Mutating a minibinder against a CXXX repeat peptide modification system protein

The target was a CXXX repeat peptide modification system protein from Bacteroidales.

Target sequence: MRKKVGQVSESEKLQIQQLFERRNGLAELAKIVTADNDELYNKLVKDMGETSSKFQQWWDDTSSKYNWESSQNGHWEIDFNTNNIYLVTEE

Starting binder sequence: MEKFIEVLIRFLFSPMPPSEEEIEELAELAVKNERALEVFKIIIEFFKDSKPKLYEKLKEVLERYESQ

All structures and binding effects here were computed, not measured, and should be read as predictions.

Trial 1 applied S14L/I43V to the starting design, the initial template. Binder Ser14, in a loop, grazed target Phe55 and Gln56, while Ile43 in helix 3 rested against target Val45 and Met48. The pair was predicted to be deleterious. The variant could not be placed reliably on the target. Shortening Ile43 may have loosened a hydrophobic contact, but neither mutation was tested alone.

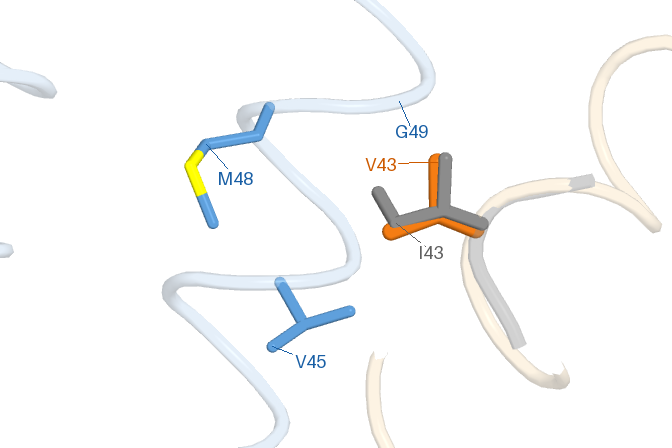
I43V beside target Val45, Met48 and Gly49, with the old side chain gray, the new one orange and target residues blue. Throughout, dashed lines are the polar contacts of just the one model drawn; the text goes by what most predictions agree on, which may be fewer bonds.

Trial 2 made M16K in the binder loop, where methionine lay against target His75 and Trp76. The variant was expected to be a weaker binder. No dependable complex emerged, suggesting that this aromatic patch suited a thioether better than a charged amine, which is costly to remove from water.

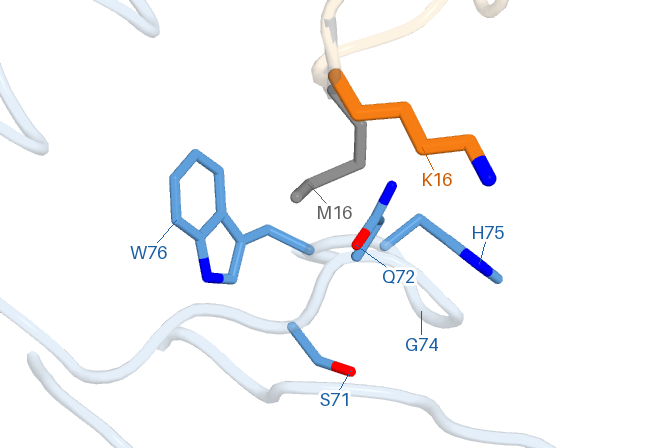
M16K near target Gly74, His75 and Trp76.

Trial 3 combined L8V/M16L. Binder Leu8 in helix 1 had no consistent partner, and Met16 contacted target His75 and Trp76. The combination was predicted to be deleterious, and its binding mode was uncertain. Branched leucine may have fitted the rings less well than flexible methionine, or valine may have destabilized the helix.

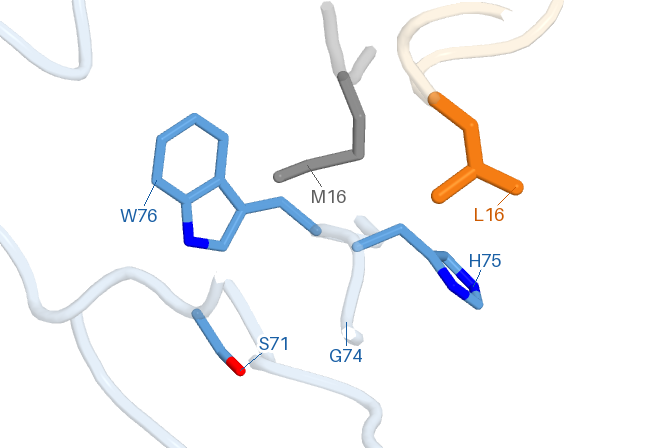
M16L with target Ser71, His75 and Trp76.

Trial 4 introduced M1R/F46M. The binder's N-terminal Met1 brushed target Tyr41, and Phe46 in helix 3 covered target Lys46, Gly49 and Glu50. This was expected to give a weaker binder. The complex was too uncertain to read contacts from. Glycine leaves a shallow hollow on a helix that a flat ring may fill better than methionine, although the new arginine could also have mattered.

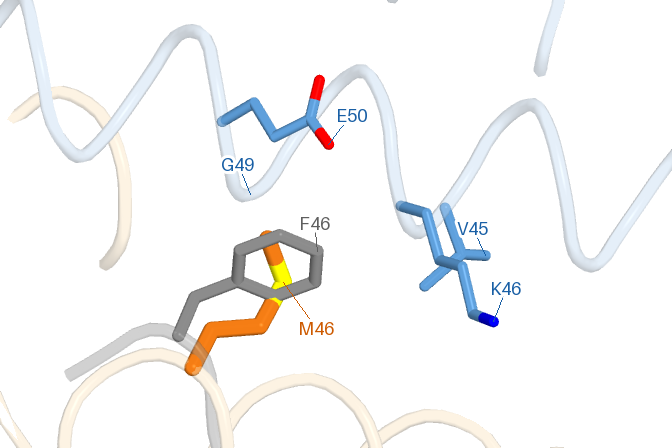
F46M opposite target Lys46, Gly49 and Glu50.

Trial 5 tested L12R/F46M. Binder Leu12 in helix 1 sat against target Ser52 and hydrogen-bonded through its backbone to Ser52 and Gln56, while binder Phe46 lay over target Gly49. These mutations were predicted to be deleterious, so the starting design remained the template. No reliable placement was found, perhaps because a charge entered a close-fitting site just as the ring was removed.

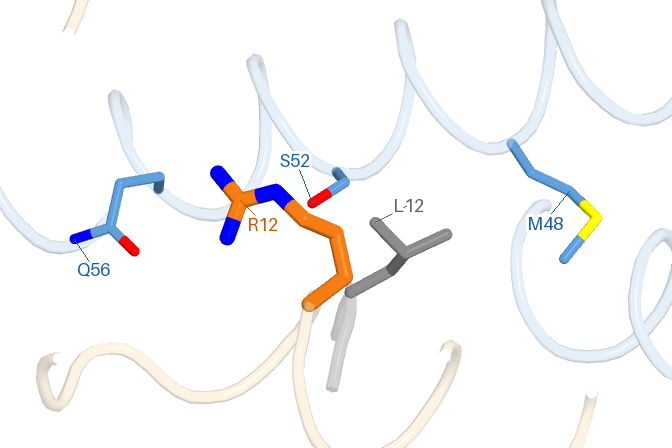
L12R beside target Met48, Ser52 and Gln56.

Trial 6 changed helix 1 with I5M/I9W. Binder Ile5 only just reached target Ala30, and Ile9 contacted target Ala27. The variant was expected to be a much stronger binder and became the template. Trp9 spread across target Arg23, Leu26, Ala27 and Met48, and binder Met5 and Leu12 also met Met48. Binder Ser50 gained a hydrogen bond to target Ser53. The broad indole and flexible methionine probably filled nonpolar space that the isoleucines had left open, though their separate contributions were unknown.

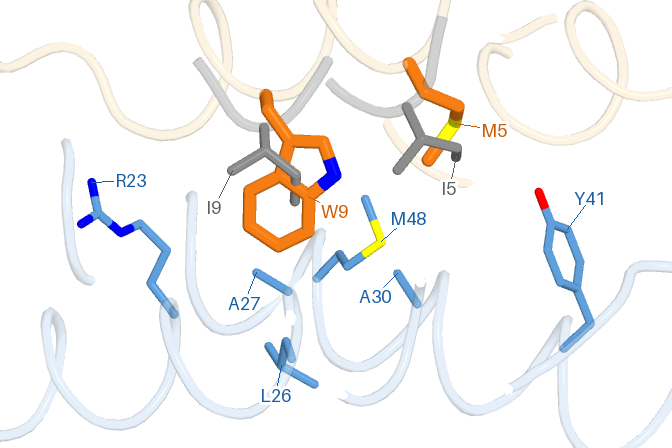
I5M/I9W among target Arg23, Leu26, Ala27, Ala30 and Met48.

Trial 7 made M1F/M16I on this template. Binder Met1 skimmed target Tyr41, and Met16 lay on target His75 and Trp76. The pair was predicted to be strongly deleterious, leaving no trustworthy bound structure. Poor fit of a branched side chain at position 16 was plausible, but Phe1 could not be excluded as the cause.

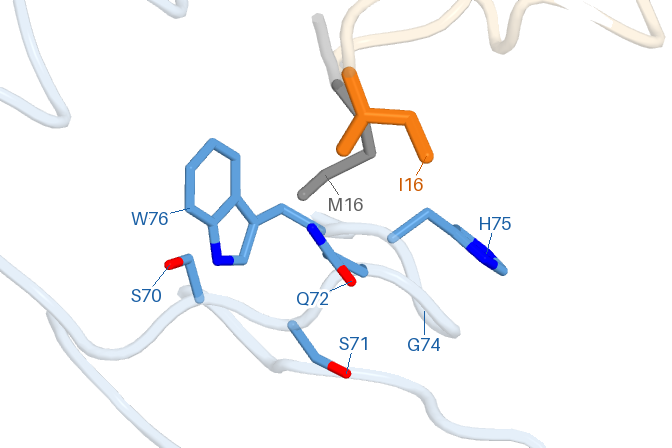
M16I near target Ser70, Ser71, His75 and Trp76.

Trial 8 paired M16L/F46K. Binder Met16 contacted target His75 and Trp76. Phe46 covered target Lys46, Gly49 and Glu50, with a backbone hydrogen bond to Ser53. A much weaker binder was expected. Leu16 kept His75 but lost Trp76, and the binder's new lysine retained the ring's neighbors without the Ser53 bond. Reduced nonpolar burial at both sites, and a positive charge beside the target's own lysine, were possible reasons.

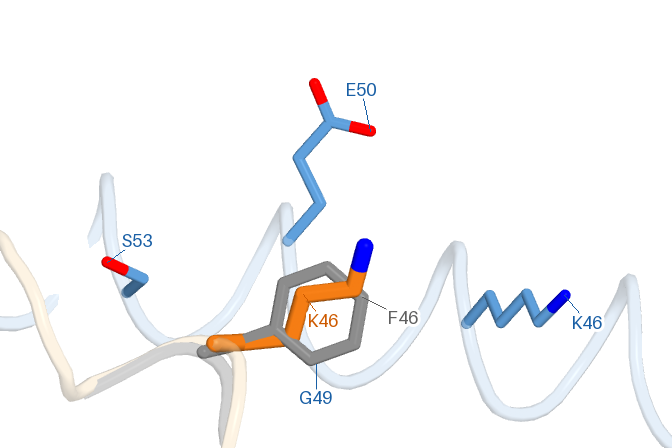
F46K with target Lys46, Gly49, Glu50 and Ser53.

Trial 9 made V39A in helix 3, where binder Val39 touched target Tyr41 and Val45. The mutation was predicted to be beneficial and was carried into the template. Ala39 kept the Val45 contact, binder Glu2 now lay against Tyr41 and hydrogen-bonded to it, and binder Met1 reached target Ala30. Meanwhile, binder Phe11 and Leu12 lost backbone bonds to target Gln56, and Pro15 left target Trp59. Alanine is smaller and more favorable in a helix than valine, and may have let the binder settle more comfortably around Tyr41.

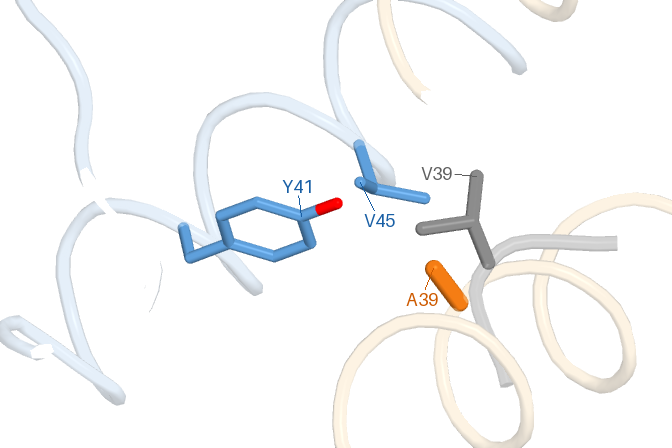
V39A facing target Tyr41 and Val45.

Trial 10 tested F47M in helix 3, where binder Phe47 made only glancing contact with target Gln56. It was predicted to be neutral, and the template kept phenylalanine. Met47 found no lasting partner, suggesting that the ring had added little to this interface.

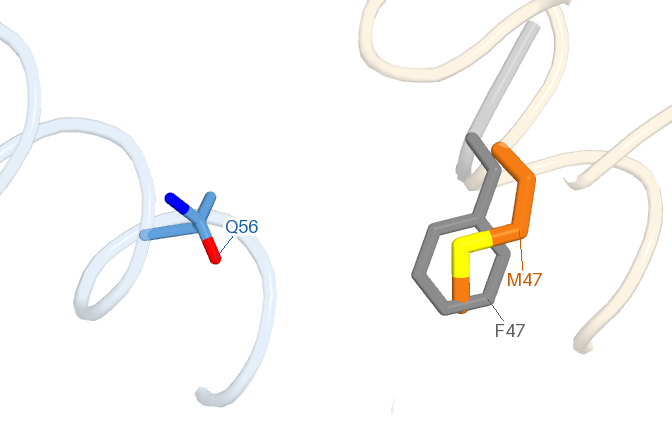
F47M near target Gln56.

Trial 11 introduced M5E. In the current template, binder Met5 nestled among target Tyr41, Leu44 and Met48. The variant was expected to be a weaker binder. Glu5 contacted Tyr41 and hydrogen-bonded to it in place of binder Glu2, but lost Leu44 and Met48. The exchanged hydrogen bond apparently did not pay for putting a carboxylate at a hydrophobic patch.

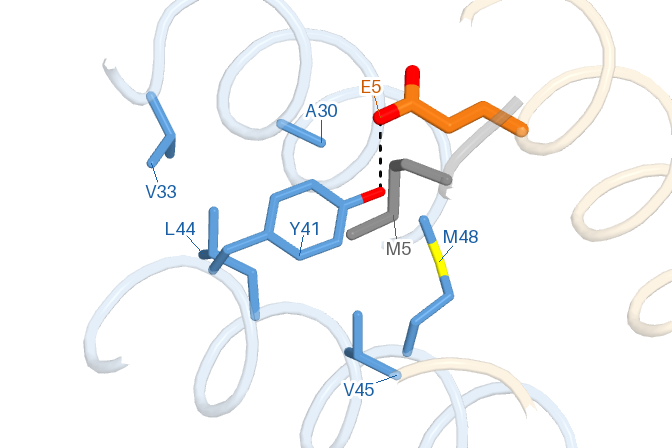
M5E among target Tyr41, Leu44, Val45 and Met48.

Trial 12 altered helix 3 with E38D/A39L. Binder Glu38 hydrogen-bonded to target Asn42, and Ala39 touched target Val45. Together the mutations were predicted to be strongly deleterious. The shorter Asp38 lost its partner, Leu39 stayed on Val45, and the binder shifted, regaining the backbone bonds to target Gln56 while losing the Met1 and Glu2 contacts from trial 9. Crowding by leucine, the missing Asn42 bond, or both could have been responsible.

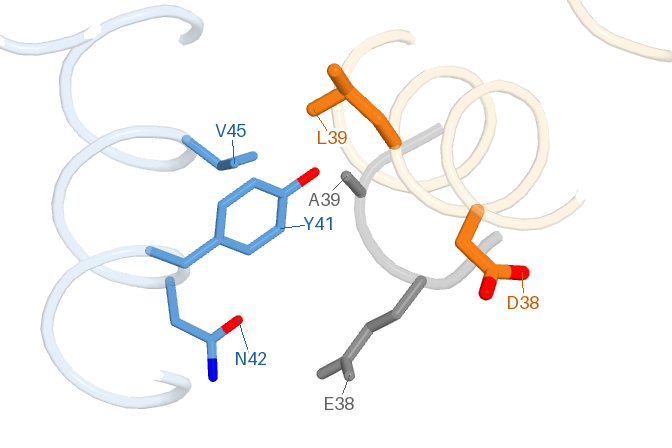
E38D/A39L opposite target Tyr41, Asn42 and Val45.

Trial 13 combined E2A/F47W. Binder Glu2 in helix 1 leaned on and hydrogen-bonded to target Tyr41, and Phe47 grazed target Gln56. The result was expected to be a weaker binder. Trp47 gained closer contact and a hydrogen bond with Gln56, but Ala2 had no consistent partner, and binder Met5 lost target Tyr41 and Leu44. Losses at the start of helix 1 may have outweighed anything the indole offered.

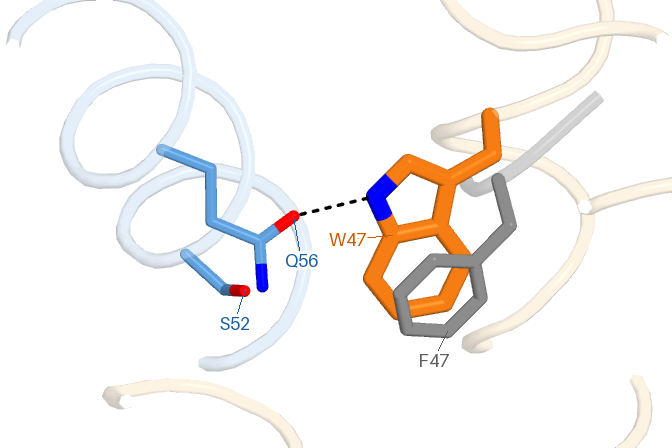
F47W beside target Ser52 and Gln56.

Trial 14 made L12K/F47T. Binder Leu12 contacted target Met48 and Ser52, with a backbone bond to the serine, and Phe47 lay at the edge of target Gln56. The pair was predicted to be strongly deleterious, and no convincing complex was obtained. Since methionine had been tolerated at position 47, the charge at position 12 was the likelier cause, echoing trial 5, though threonine could also have disturbed helix 3.

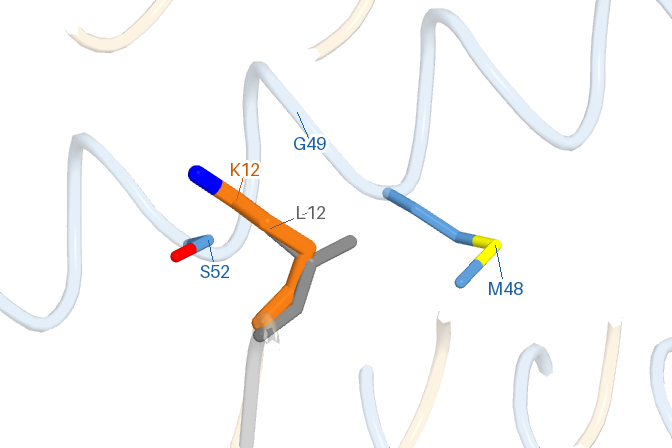
L12K with target Met48, Gly49 and Ser52.

Trial 15 tested F4D in helix 1, where binder Phe4 had only marginal contact with target Tyr41. This variant was expected to be a much weaker binder. Asp4 made no persistent contact, binder Glu2 lost Tyr41, and binder Arg35 no longer rested against target Asp38. The old ring's slight contact did not explain so large an effect. It may have supported the binder's fold or positioned its neighbors.

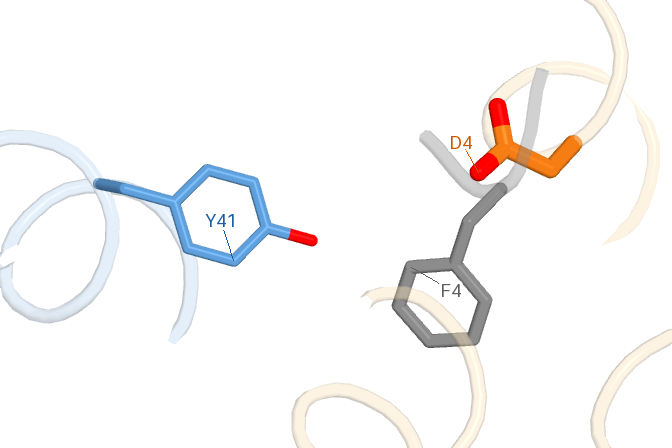
F4D near target Tyr41.

Trial 16 paired P15Y/A39L. Binder Pro15 in the loop lay against target His75, and Ala39 against target Val45. The mutations were predicted to be strongly deleterious. The bound arrangement could not be established. Replacing rigid proline with bulky tyrosine may have reshaped the loop, and leucine may have crowded position 39.

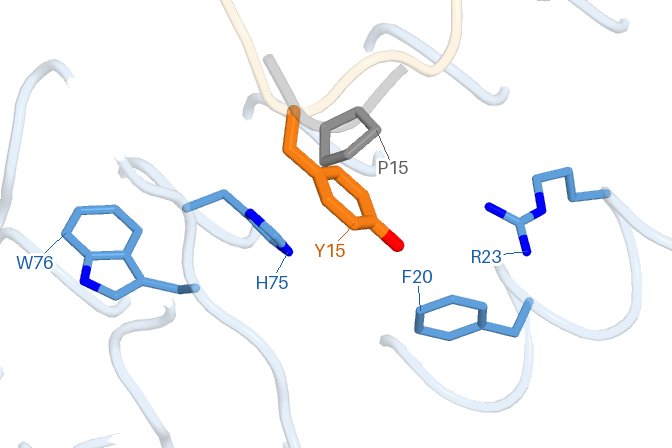
P15Y, with the variant overlaid on the template's pose, near target Phe20, Arg23, His75 and Trp76.

Trial 17 introduced L8I/F46L. Binder Leu8 by now contacted target Met48, and Phe46 spanned target Lys46, Gly49 and Glu50. A weaker binder was expected. Ile8 scarcely reached Met48, Leu46 kept only Gly49, and binder Ile42 lost target Val45, although binder Met5 and Leu12 gained contacts. Both replacements were hydrophobic, so side-chain shape and reach probably made the difference.

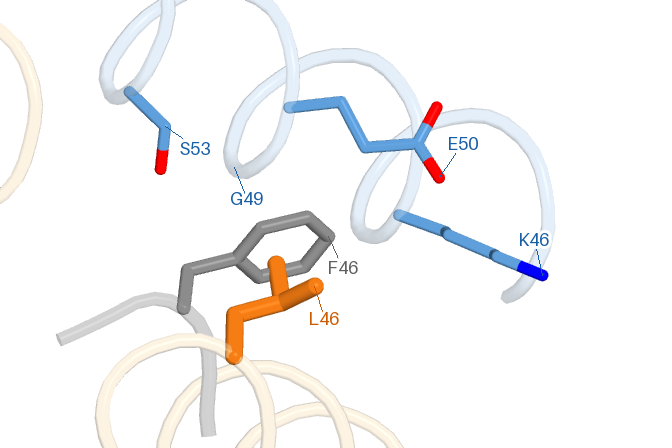
F46L opposite target Lys46, Gly49, Glu50 and Ser53.

Trial 18 made F13T in helix 1, where binder Phe13 was surrounded by target Arg23, Met48, Thr51, Ser52 and Phe55. The mutation was predicted to be strongly deleterious. The binder no longer had a well-defined position on the target. Small, polar threonine presumably left this pocket unfilled, pointing to the ring as an anchor.

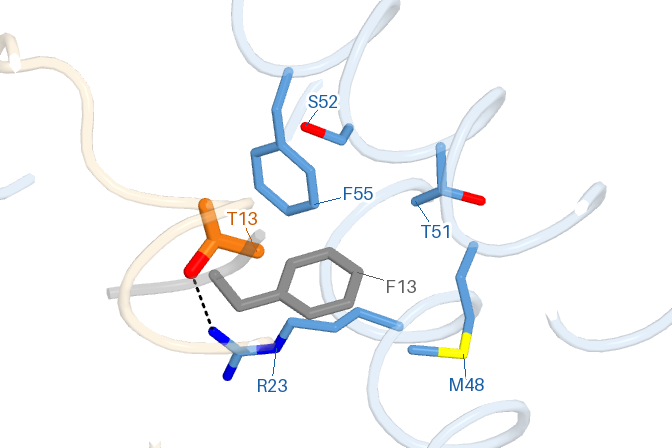
F13T among target Arg23, Met48, Thr51, Ser52 and Phe55.

Trial 19 combined F47Y/K51L. Binder Phe47 brushed target Gln56, and Lys51, in the loop after helix 3, lightly contacted target Gln56 and Asp60. The pair was predicted to be beneficial and entered the template. Tyr47 lay along target Ser52, Ser53 and Gln56, hydrogen-bonding to Ser52 and Gln56, while Leu51 rested on target Gln56, Gln57 and Asp60. The backbone bonds from binder Phe11 and Leu12 to Gln56 returned, and binder Glu2 let go of target Tyr41. The hydroxyl probably suited this polar stretch, with leucine covering the side-chain carbons nearby, but neither mutation could be credited alone.

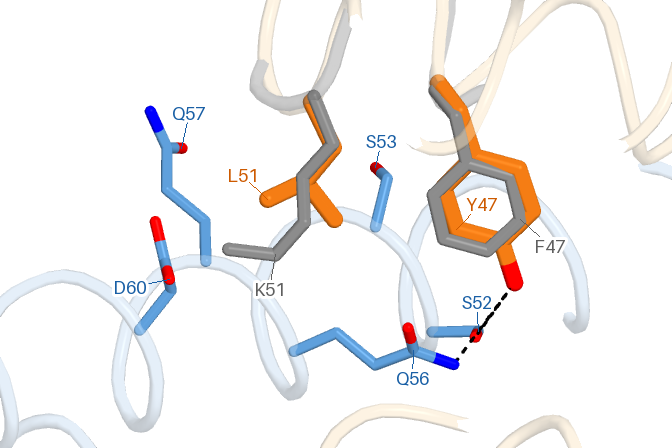
F47Y/K51L, with the previous binder overlaid on the new pose, beside target Ser52, Ser53, Gln56, Gln57 and Asp60.

The best design overall carried I5M/I9W/V39A/F47Y/K51L and was expected to be a much stronger binder than the starting design, with a confidently modeled interface.

Final binder sequence: MEKFMEVLWRFLFSPMPPSEEEIEELAELAVKNERALEAFKIIIEFYKDSLPKLYEKLKEVLERYESQ

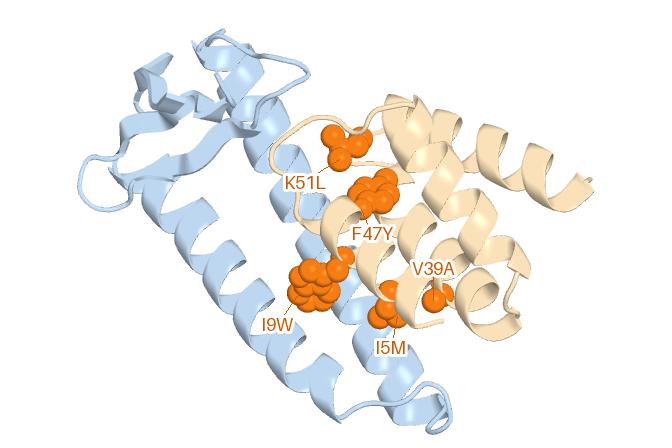
The whole final complex, with the target pale blue, the binder pale orange and side chains that differ from the start as orange spheres.

For this target, the predictions favored a hydrophobic face on binder helix 1. Met5, Trp9 and Leu12 gathered around target Met48, with the large Trp9 ring extending to target Arg23, Leu26 and Ala27. Binder Phe13 filled the pocket by target Thr51 and Phe55. In the following loop, Pro15 and unbranched Met16 were preferred against the aromatic patch of target Trp59, His75 and Trp76.

On binder helix 3, the predictions favored a small residue at position 39, with Ile42 and Ile43 alongside it on target Val45, and the flat Phe46 ring over target Gly49. Polar contacts flanked this core. Binder Arg35, never mutated, formed a salt bridge with target Asp38 at one end. At the other, binder Tyr47 and the helix 1 backbone hydrogen-bonded to target Ser52 and Gln56, next to the binder's nonpolar Leu51.

Single mutations predicted to weaken binding argued against an acidic residue at binder position 4 or 5, lysine at 16, and a small polar residue at 13. Paired mutations argued, less directly, against a positive charge at 12, replacing Pro15, branching at 16, added bulk at 39, and giving up the ring at 46.